Scientist: The target is a DUF4142 domain-containing protein from Nannocystis pusilla, possibly just one domain of it. The site is a largely helical surface, and the starting design is an 87-residue minibinder.

Target sequence: MTNDDEIFGVLNIINEEEMKMAEYAKKWAKGTRVKEFAALMITDHGAIKSREHETRDRLGLRQTDSRLRDDIKNDAKQKMEVLEKVDKGDAFDKTYIDMQVDAHAMWINFIDTKLLPHAQMPELRVELNNFRSTLERHYNTAKEIQASLTAPKS

Starting binder sequence: EDEFLEDFFLNIDEDSPYFLIRLFFALRYAKFIAYFDPDYFKSLFKNKDSPIYKKYKKLYRRFKRLSPDKNPELGDFFRFIFKYIDD

Here is the predicted structure of the unmutated complex.
């Protein structure tokens, strides 16, 4: 069983790393829809990160370091390295969107099957449900963009 | 139900130019699951005749042919999963 402090730390790092990747994609993406999606990631994940921080402050809690938090940081670093090496243009846009579709689907499942069942504080459950709702909207938008990119030249 | 990981693994296309990056995502997510729910993770690969166990082995064989020395992090993820299967 993972304690609530650890889950808060995981929620924080997921949103932080999405923002970092989105800042890079906003700068380098070719397609307008992809740039707008990246801007949405910065805004929405930033809002979630800020609200989670305010909730922790209100409860007198701190983020707790964990192996899982470190693994999430490393995963994000590796994704970023892939993005930095891909040719800018259609390939970059497809790579970023494919990553976002996969990542959002994975985090929704993780919340539903692993985080929510172990979250005990009502305030944490509220934050997780808000995060899940946002991820679902992002997932649907990313899927639509992905479909529009399905016939790439290479 | 927690069938997402199975579906994701089963849908990895070994011949895709995106094989390595999707494999990386699948193995990393498997590690997150193993951290939070080790009993479920072990049960997922317990049946050596299951489609997911067979797919996992097929992905591993494909990875070994593609230059495992250039992708040590993926090799470490495969060894991590084998450790949980054998316990």
């Amino acid at each position: 069983m993972t304690n609530d402090d650890e889950i808060f730390g995981v929620l924080n790092i997921i949103n932080e790393e999405e923002m970092k990747m989105a800042e890079y994609a906003k700068k380098w993406a070719k397609g307008t829809r992809v740039k707008e999606f990246a801007a949405l990631m910065i805004t929405d994940h930033g809002a979630i990160k800020s609200r989670e921080h305010e909730t922790r402050d209100r409860l007198g809690l701190r983020q707790t370091d964990s192996r899982l938090r470190d693994d999430i940081k490393n995963d994000a670093k590796q994704k970023m390295e892939v993005l930095e090496k891909v040719d800018k243009g259609d390939a970059f846009d497809k790579t970023y969107i494919d990553m976002q579709v996969d990542a959002h689907a994975m985090w929704i499942n993780f919340i539903d099957t692993k985080l929510l069942p172990h979250a005990q504080m009502p305030e944490l459950r509220v934050e997780l449900n808000n995060f899940r709702s946002t991820l679902e909207r992002h997932y649907n938008t990313a899927k639509e963009i992905q479909a529009s990119l399905t016939a790439p030249k290479s | 139900e927690d069938e997402f990981l199975e579906d994701f693994f089963l849908n990895i296309d070994e011949d895709s130019p995106y094989f390595l990056i999707r494999l990386f995502f699948a193995l990393r997510y498997a590690k997150f699951i193993a951290y939070f729910d080790p009993d479920y993770f072990k049960s997922l690969f317990k049946n050596k005749d299951s489609p997911i166990y067979k797919k996992y082995k097929k992905l591993y064989r494909r990875f070994k042919r593609l230059s495992p020395d250039k992708n040590p992090e993926l090799g470490d993820f495969f060894r991590f999963i084998f450790k949980y299967i054998d316990d």

Colleague: Every structure and binding verdict here comes from computation, not experiment.

Scientist: What happens with arginine in place of the binder's Phe8 and methionine in place of Arg22?

Colleague: The calculation disfavors that mutant. Phe8, in helix 1, rests against the target's Asp102 and Met106, while Arg22, in helix 2, forms a salt bridge with Asp102. The mutant has no reliable placement, perhaps because it gives up both a nonpolar contact and a charge pair. The starting sequence remains the working design.

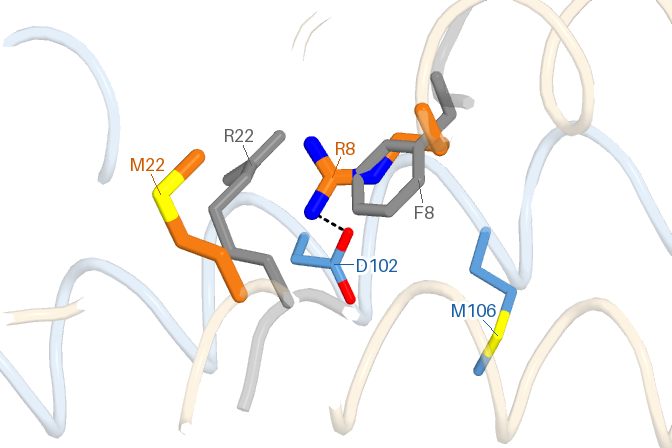
Arginine replaces Phe8 and methionine replaces Arg22 near target Asp102 and Met106, with old side chains gray, new ones orange and target residues blue. Here and below, any dashes link polar atoms that lie close in one sampled model; the text goes by what most predictions agree on, which may be fewer bonds.

Scientist: And valine in place of Phe4, with tryptophan in place of Phe8?

Colleague: It is a poorer predicted binder. These helix 1 rings both touch the target's Met106, and Phe4 also covers Ala105 and Asn109. Valine may be too short or tryptophan too bulky, but the mutant's position is too uncertain to tell.

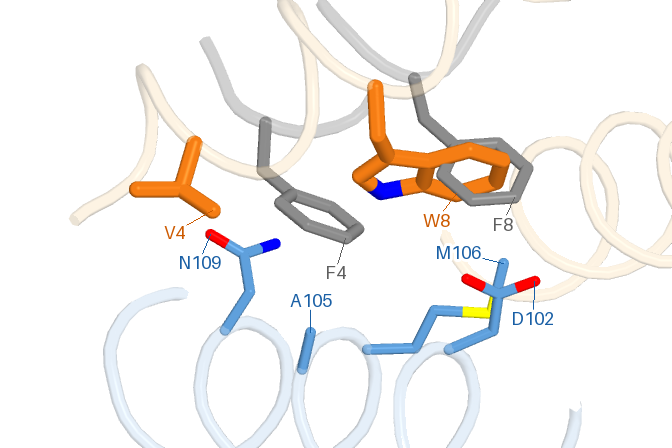
Valine at 4 and tryptophan at 8, overlaid on the earlier pose, beside target Asp102, Ala105, Met106 and Asn109.

Scientist: How about glutamate in place of Asp2, leucine in place of Phe4 and lysine in place of Arg22?

Colleague: Disfavored by the calculation. The binder's Asp2, in the opening loop, hydrogen-bonds to the target's Asn109, touches Thr113 and pairs with Lys114. These mutations preserve charge or hydrophobicity, yet no dependable complex emerges, so side-chain length and shape may matter too.

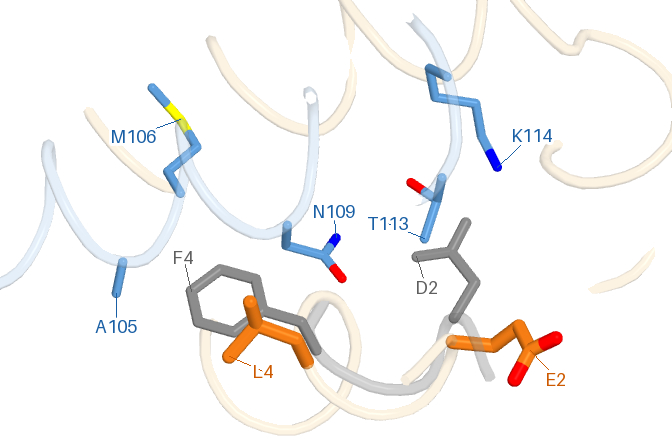
Leucine at 4 and glutamate at 2 near target Ala105, Met106, Asn109, Thr113 and Lys114.

Scientist: Next, histidine in place of Tyr18, glutamate in place of Lys31 and valine in place of Phe32?

Colleague: That gives a poorer predicted binder. Tyr18, in a loop, leans on the target's Lys94. In helix 2, Lys31 lies near the like-charged target Arg67 but pairs with Asp71, which glutamate would probably repel. Phe32 fits among the target's Leu68, Asp71, Ile72, Trp107 and Phe110, a space valine is unlikely to fill. The mutant's docking is unresolved.

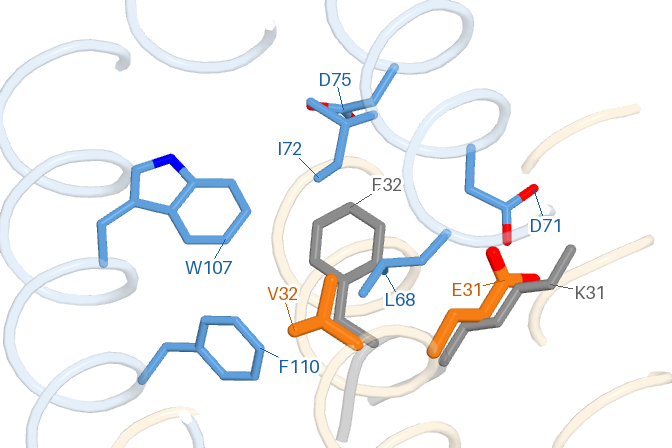
Valine at 32 and glutamate at 31 facing target Leu68, Asp71, Ile72, Asp75, Trp107 and Phe110.

Scientist: What about tyrosine in place of Phe25 and serine in place of Tyr29?

Colleague: The calculation disfavors the pair. Both sit in helix 2. Phe25 meets the target's Lys79, Met99, Asp102 and Met106. Tyr29 lies over Met106 and Phe110, hydrogen-bonding to Asn109 and the Phe110 backbone. Serine probably cannot span that distance, and a hydroxyl at 25 may be hard to accommodate, though no trustworthy pose confirms either idea.

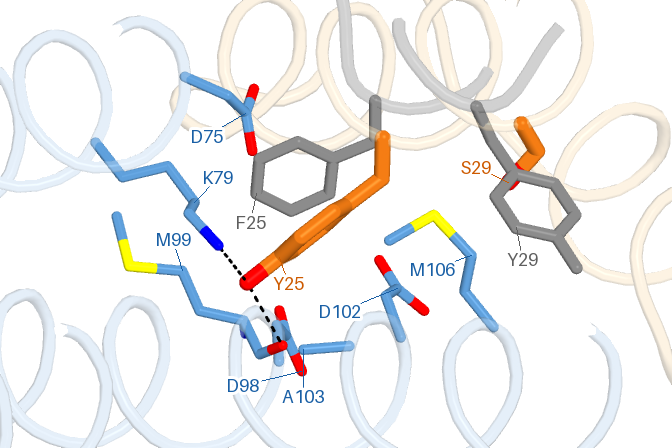
Tyrosine at 25 and serine at 29 near target Lys79, Met99, Asp102 and Met106.

Scientist: Suppose we have valine in place of Ile21, tryptophan in place of Tyr35 and histidine in place of Phe36?

Colleague: Then the predicted binder is poorer. Along helix 2, Ile21 touches the target's Val82 and Met99, Tyr35 touches Leu68, and Phe36 nestles among Thr2, Leu68, Phe110, Lys114 and Leu115. A shorter residue at 21 or a more polar ring at 36 could weaken nonpolar packing. The model cannot place this mutant with confidence.

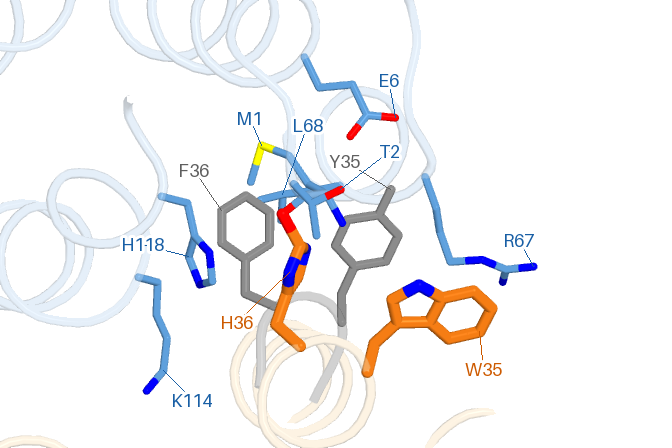
Histidine at 36 and tryptophan at 35 around target Arg67, Leu68, Lys114 and His118.

Scientist: And alanine in place of Phe4, tyrosine in place of Arg22 and lysine in place of Arg28?

Colleague: This mutant is disfavored by the calculation. Arg28, in helix 2, forms salt bridges with the target's Asp71 and Asp75 and a hydrogen bond with Gln78. Lysine keeps the charge but lacks arginine's broad, forked tip. The Phe4 ring and the charge at 22 also go, and without a settled pose the costs cannot be separated.

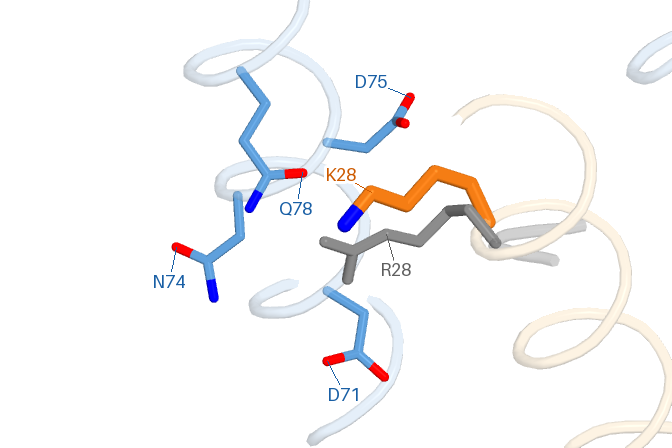
Lysine at 28, overlaid on the earlier pose, near target Asp71, Asn74, Asp75 and Gln78.

Scientist: What of leucine in place of Asp2, leucine in place of Phe32 and tyrosine in place of Ile33?

Colleague: A poorer predicted binder results. Leucine at 2 cannot pair with the target's Lys114, and at 32 it offers less surface than a ring. Ile33, in helix 2, sits against the target's Phe110 and Lys114, where tyrosine might be crowded. The new arrangement is too doubtful to check.

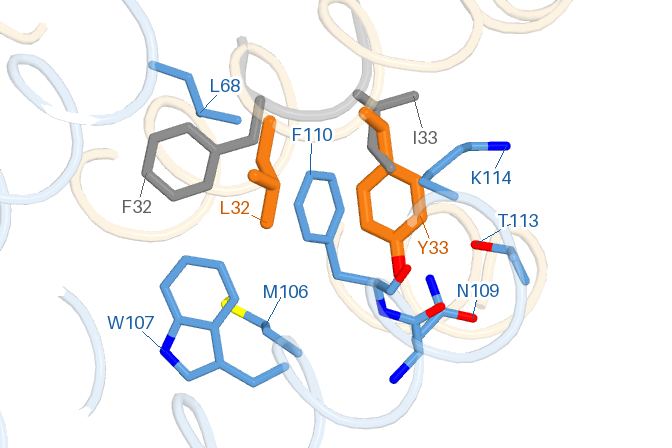
Leucine at 32 and tyrosine at 33, overlaid on the earlier pose, by target Leu68, Trp107, Phe110 and Lys114.

Scientist: How does it go with aspartate in place of Glu1, leucine in place of Phe4 and threonine in place of Phe36?

Colleague: The calculation disfavors it. The binder's Glu1, at the chain's tip, has no lasting target contact. I would therefore suspect the two lost rings, particularly with small, polar threonine facing the target's Leu68 and Phe110, but no credible docking is available.

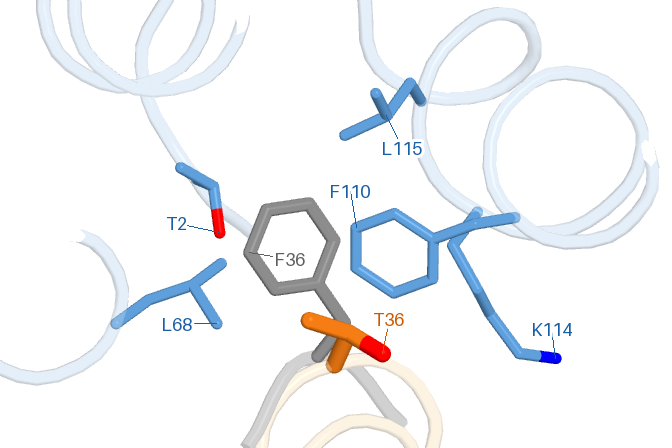
Threonine at 36, overlaid on the earlier pose, near target Thr2, Leu68, Phe110, Lys114 and Leu115.

Scientist: And threonine in place of Asp2, with methionine in place of Phe36?

Colleague: That pair makes a poorer predicted binder. Both original residues reach the target's Lys114. Threonine removes the charge pairing, and methionine, though nonpolar, lacks a flat ring to set against Phe110. Either could explain why the mutant finds no convincing position.

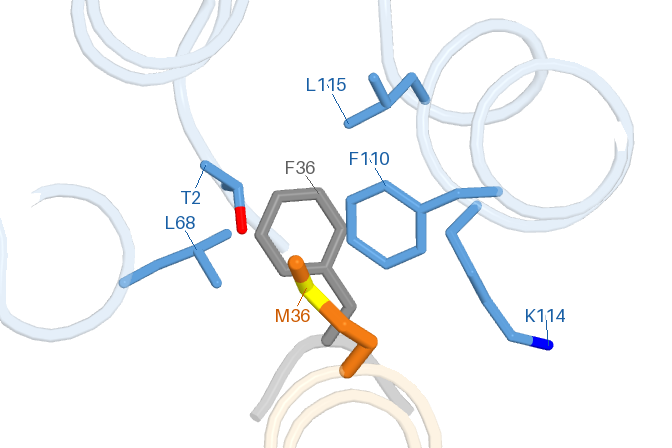
Methionine at 36, overlaid on the earlier pose, among target Thr2, Leu68, Phe110, Lys114 and Leu115.

Scientist: What about histidine in place of both Arg28 and Lys31, plus methionine in place of Tyr35?

Colleague: The combination is disfavored by the calculation. Histidine is shorter and mostly neutral, so it probably cannot sustain the salt bridges to the target's Asp71 and Asp75. The ring beside Leu68 disappears too. Placement is uncertain, and the working design is still the original.

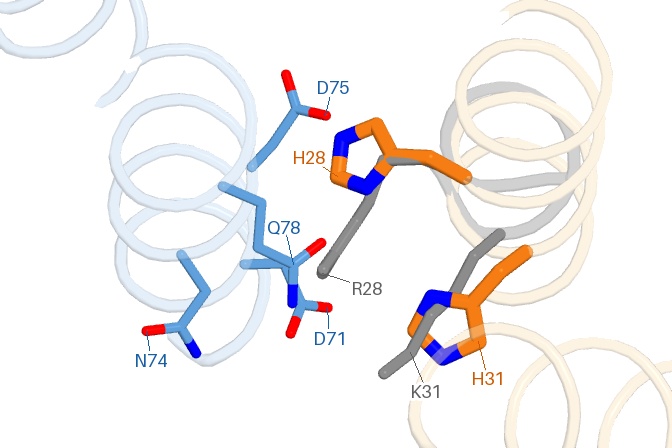
Histidines at 28 and 31, overlaid on the earlier pose, opposite target Asp71, Asn74, Asp75 and Gln78.

Scientist: How about asparagine in place of the binder's Asp7 and aspartate in place of its Asn71?

Colleague: The calculation strongly favors this mutant, and it becomes the working design. Neither position, 7 in helix 1 or 71 in a loop, holds a steady target contact before or after. Elsewhere, Arg28 gains packing against the target's Gln78, Phe32 reaches Asp75, and Phe24 leaves Gln78. Those shifts hardly explain so large a gain. An effect on the binder's own fold is possible, and neither mutation can be credited alone.

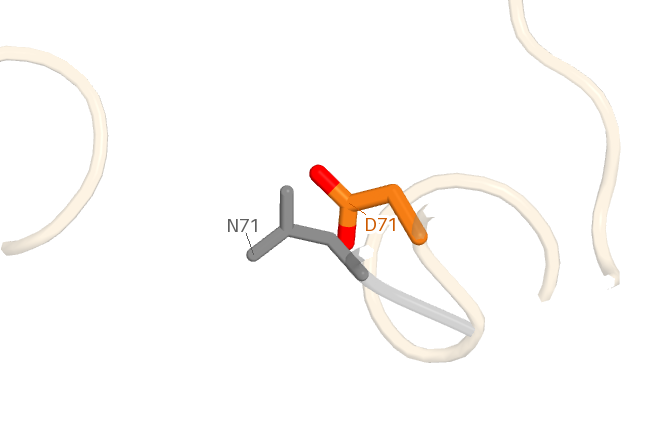
Aspartate replaces binder Asn71, with no target residue close enough to draw.

Scientist: From there, tyrosine in place of Phe4 and valine in place of Ile21?

Colleague: It is a much poorer predicted binder. In the working design, Phe4 covers the target's Ala105, Met106 and Asn109, and Ile21 touches Val82. Adding a hydroxyl to one and trimming a carbon from the other leaves no reliable pose, suggesting that at least one spot is sensitive to small changes.

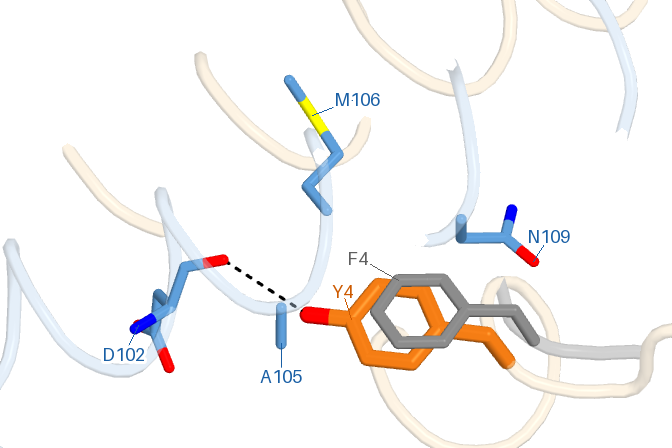
Tyrosine at 4 beside target Asp102, Ala105, Met106 and Asn109.

Scientist: And leucine in place of Ile21, methionine in place of Phe25 and serine in place of Asp87?

Colleague: Favored by the calculation, so all three join the working design. Where Ile21 touches just the target's Val82, leucine also reaches Met99. Met25 keeps the ring's contacts with Lys79, Met99 and Asp102 and adds Ala103 and Met106. Leucine's different branching and methionine's flexibility may fit this surface more closely, though their contributions are not separated. Position 87, at the binder's tail, has no steady contact either way.

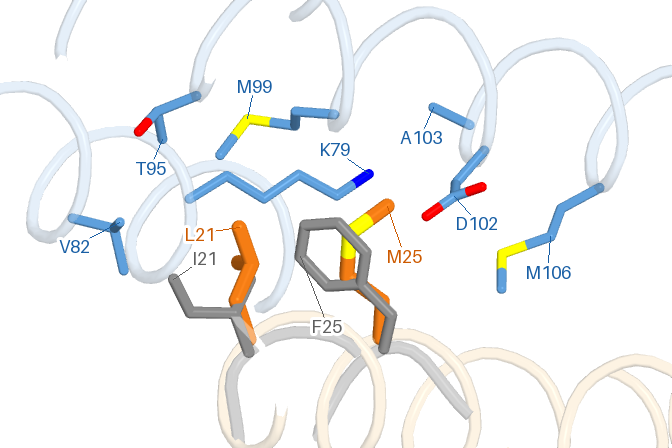
Methionine at 25 and leucine at 21 against target Lys79, Val82, Met99, Asp102, Ala103 and Met106.

Scientist: What happens with glutamate in place of Tyr18 and serine in place of Arg79?

Colleague: Predicted binding is about unchanged, and the working design stays as it is. Tyr18 rests on the target's Lys94 and Thr95, whereas glutamate loses that packing and sits near the like-charged Asp98. Binder position 79, in helix 5, makes no persistent target contact with either residue. The loop contact seems dispensable, unless the serine offsets its loss.

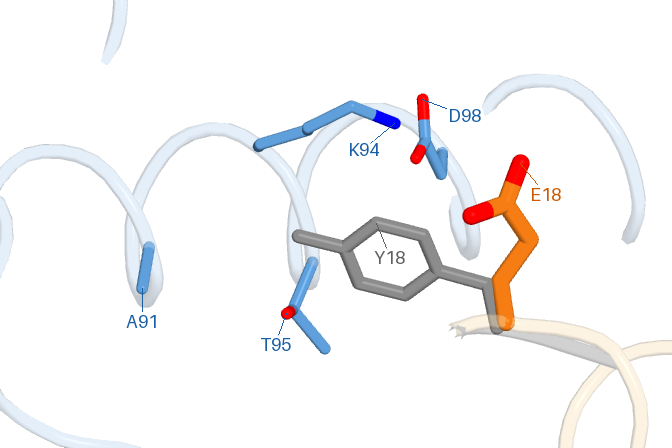
Glutamate at 18 near target Ala91, Lys94, Thr95 and Asp98.

Scientist: And methionine in place of Leu5, serine in place of Tyr35 and asparagine in place of Asp86?

Colleague: The calculation heavily disfavors that mutant. Leu5 in helix 1 and Asp86 in helix 5 lack stable target contacts. Tyr35, however, now lies along the target's Arg67, Leu68 and Asp71, hydrogen-bonding to Asp71 and the Arg67 backbone. Serine's short reach is the likeliest problem, but that is an inference, since the mutant cannot be placed dependably.

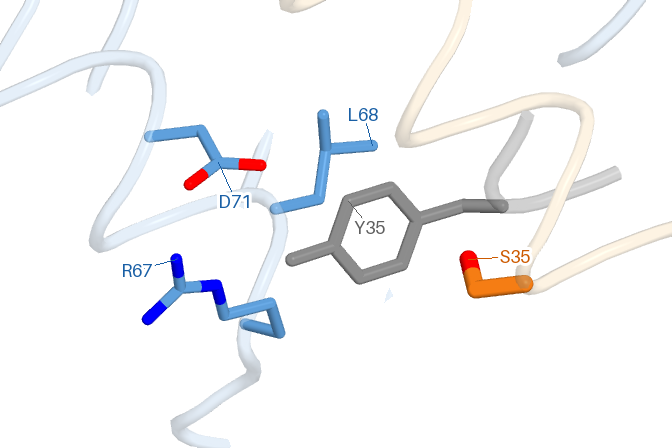
Serine at 35 opposite target Arg67, Leu68 and Asp71.

Scientist: What about tyrosine in place of Phe4, methionine in place of Phe32 and lysine in place of Phe36?

Colleague: That is a far poorer predicted binder, and it adopts a different pose. Met32 only grazes the target's Lys114, abandoning the ring's place among Leu68, Ile72, Trp107 and Phe110. Phe36 contacts the target's Met1, Leu68, Phe110, Lys114 and His118, but lysine holds nothing steadily. Tyr4 keeps Ala105, meets Ile108 and Tyr139, and hydrogen-bonds to Glu136. Those new contacts apparently cannot compensate for losing the helix 2 rings.

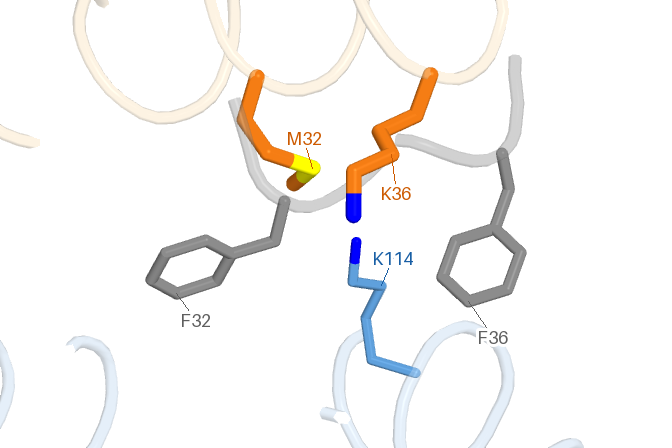
Methionine at 32 and lysine at 36 with target Lys114, the old binder overlaid on the new pose.

Scientist: Which design is best overall?

Colleague: The working design carrying Asn7, Leu21, Met25, Asp71 and Ser87. It is a far better predicted binder than the start, with a confidently modelled interface.

Final binder sequence: EDEFLENFFLNIDEDSPYFLLRLFMALRYAKFIAYFDPDYFKSLFKNKDSPIYKKYKKLYRRFKRLSPDKDPELGDFFRFIFKYIDS

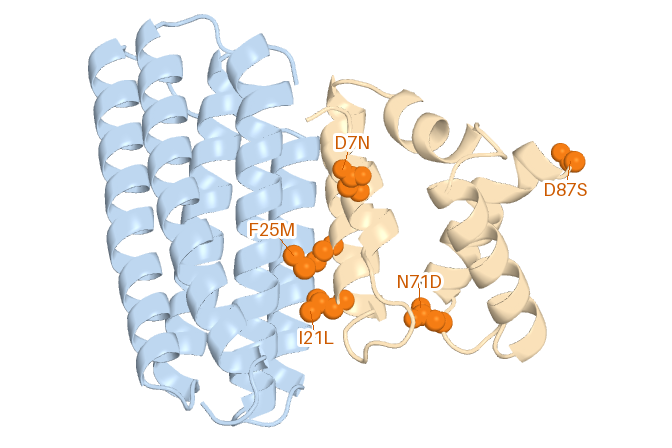
The whole final complex, with the target pale blue, the binder pale orange and side chains that differ from the start as orange spheres.

Scientist: So what does this target want from a binder?

Colleague: The predictions favor a largely nonpolar face on helix 2. Phe32 and Phe36 cover the target's patch around Leu68 and Phe110, with Ile33 against Lys114, while Leu21 and Met25 fit the stretch from Val82 and Met99 to Met106. Tyr29 and Tyr35 combine packing with hydrogen bonds, and helix 1 adds Phe4 and Phe8 around the target's Met106.

They also favor positive side chains near the target's aspartates: Arg22 by Asp102, Arg28 by Asp75 and Lys31 by Asp71. Position 18 looks more tolerant, and residues outside the interface can matter considerably. The changes to avoid are shrinking or replacing the rings at 4, 8, 29, 32, 35 and 36, or removing those positive charges. Since every mutant combines mutations, these are patterns in the predictions, with no single position tested alone.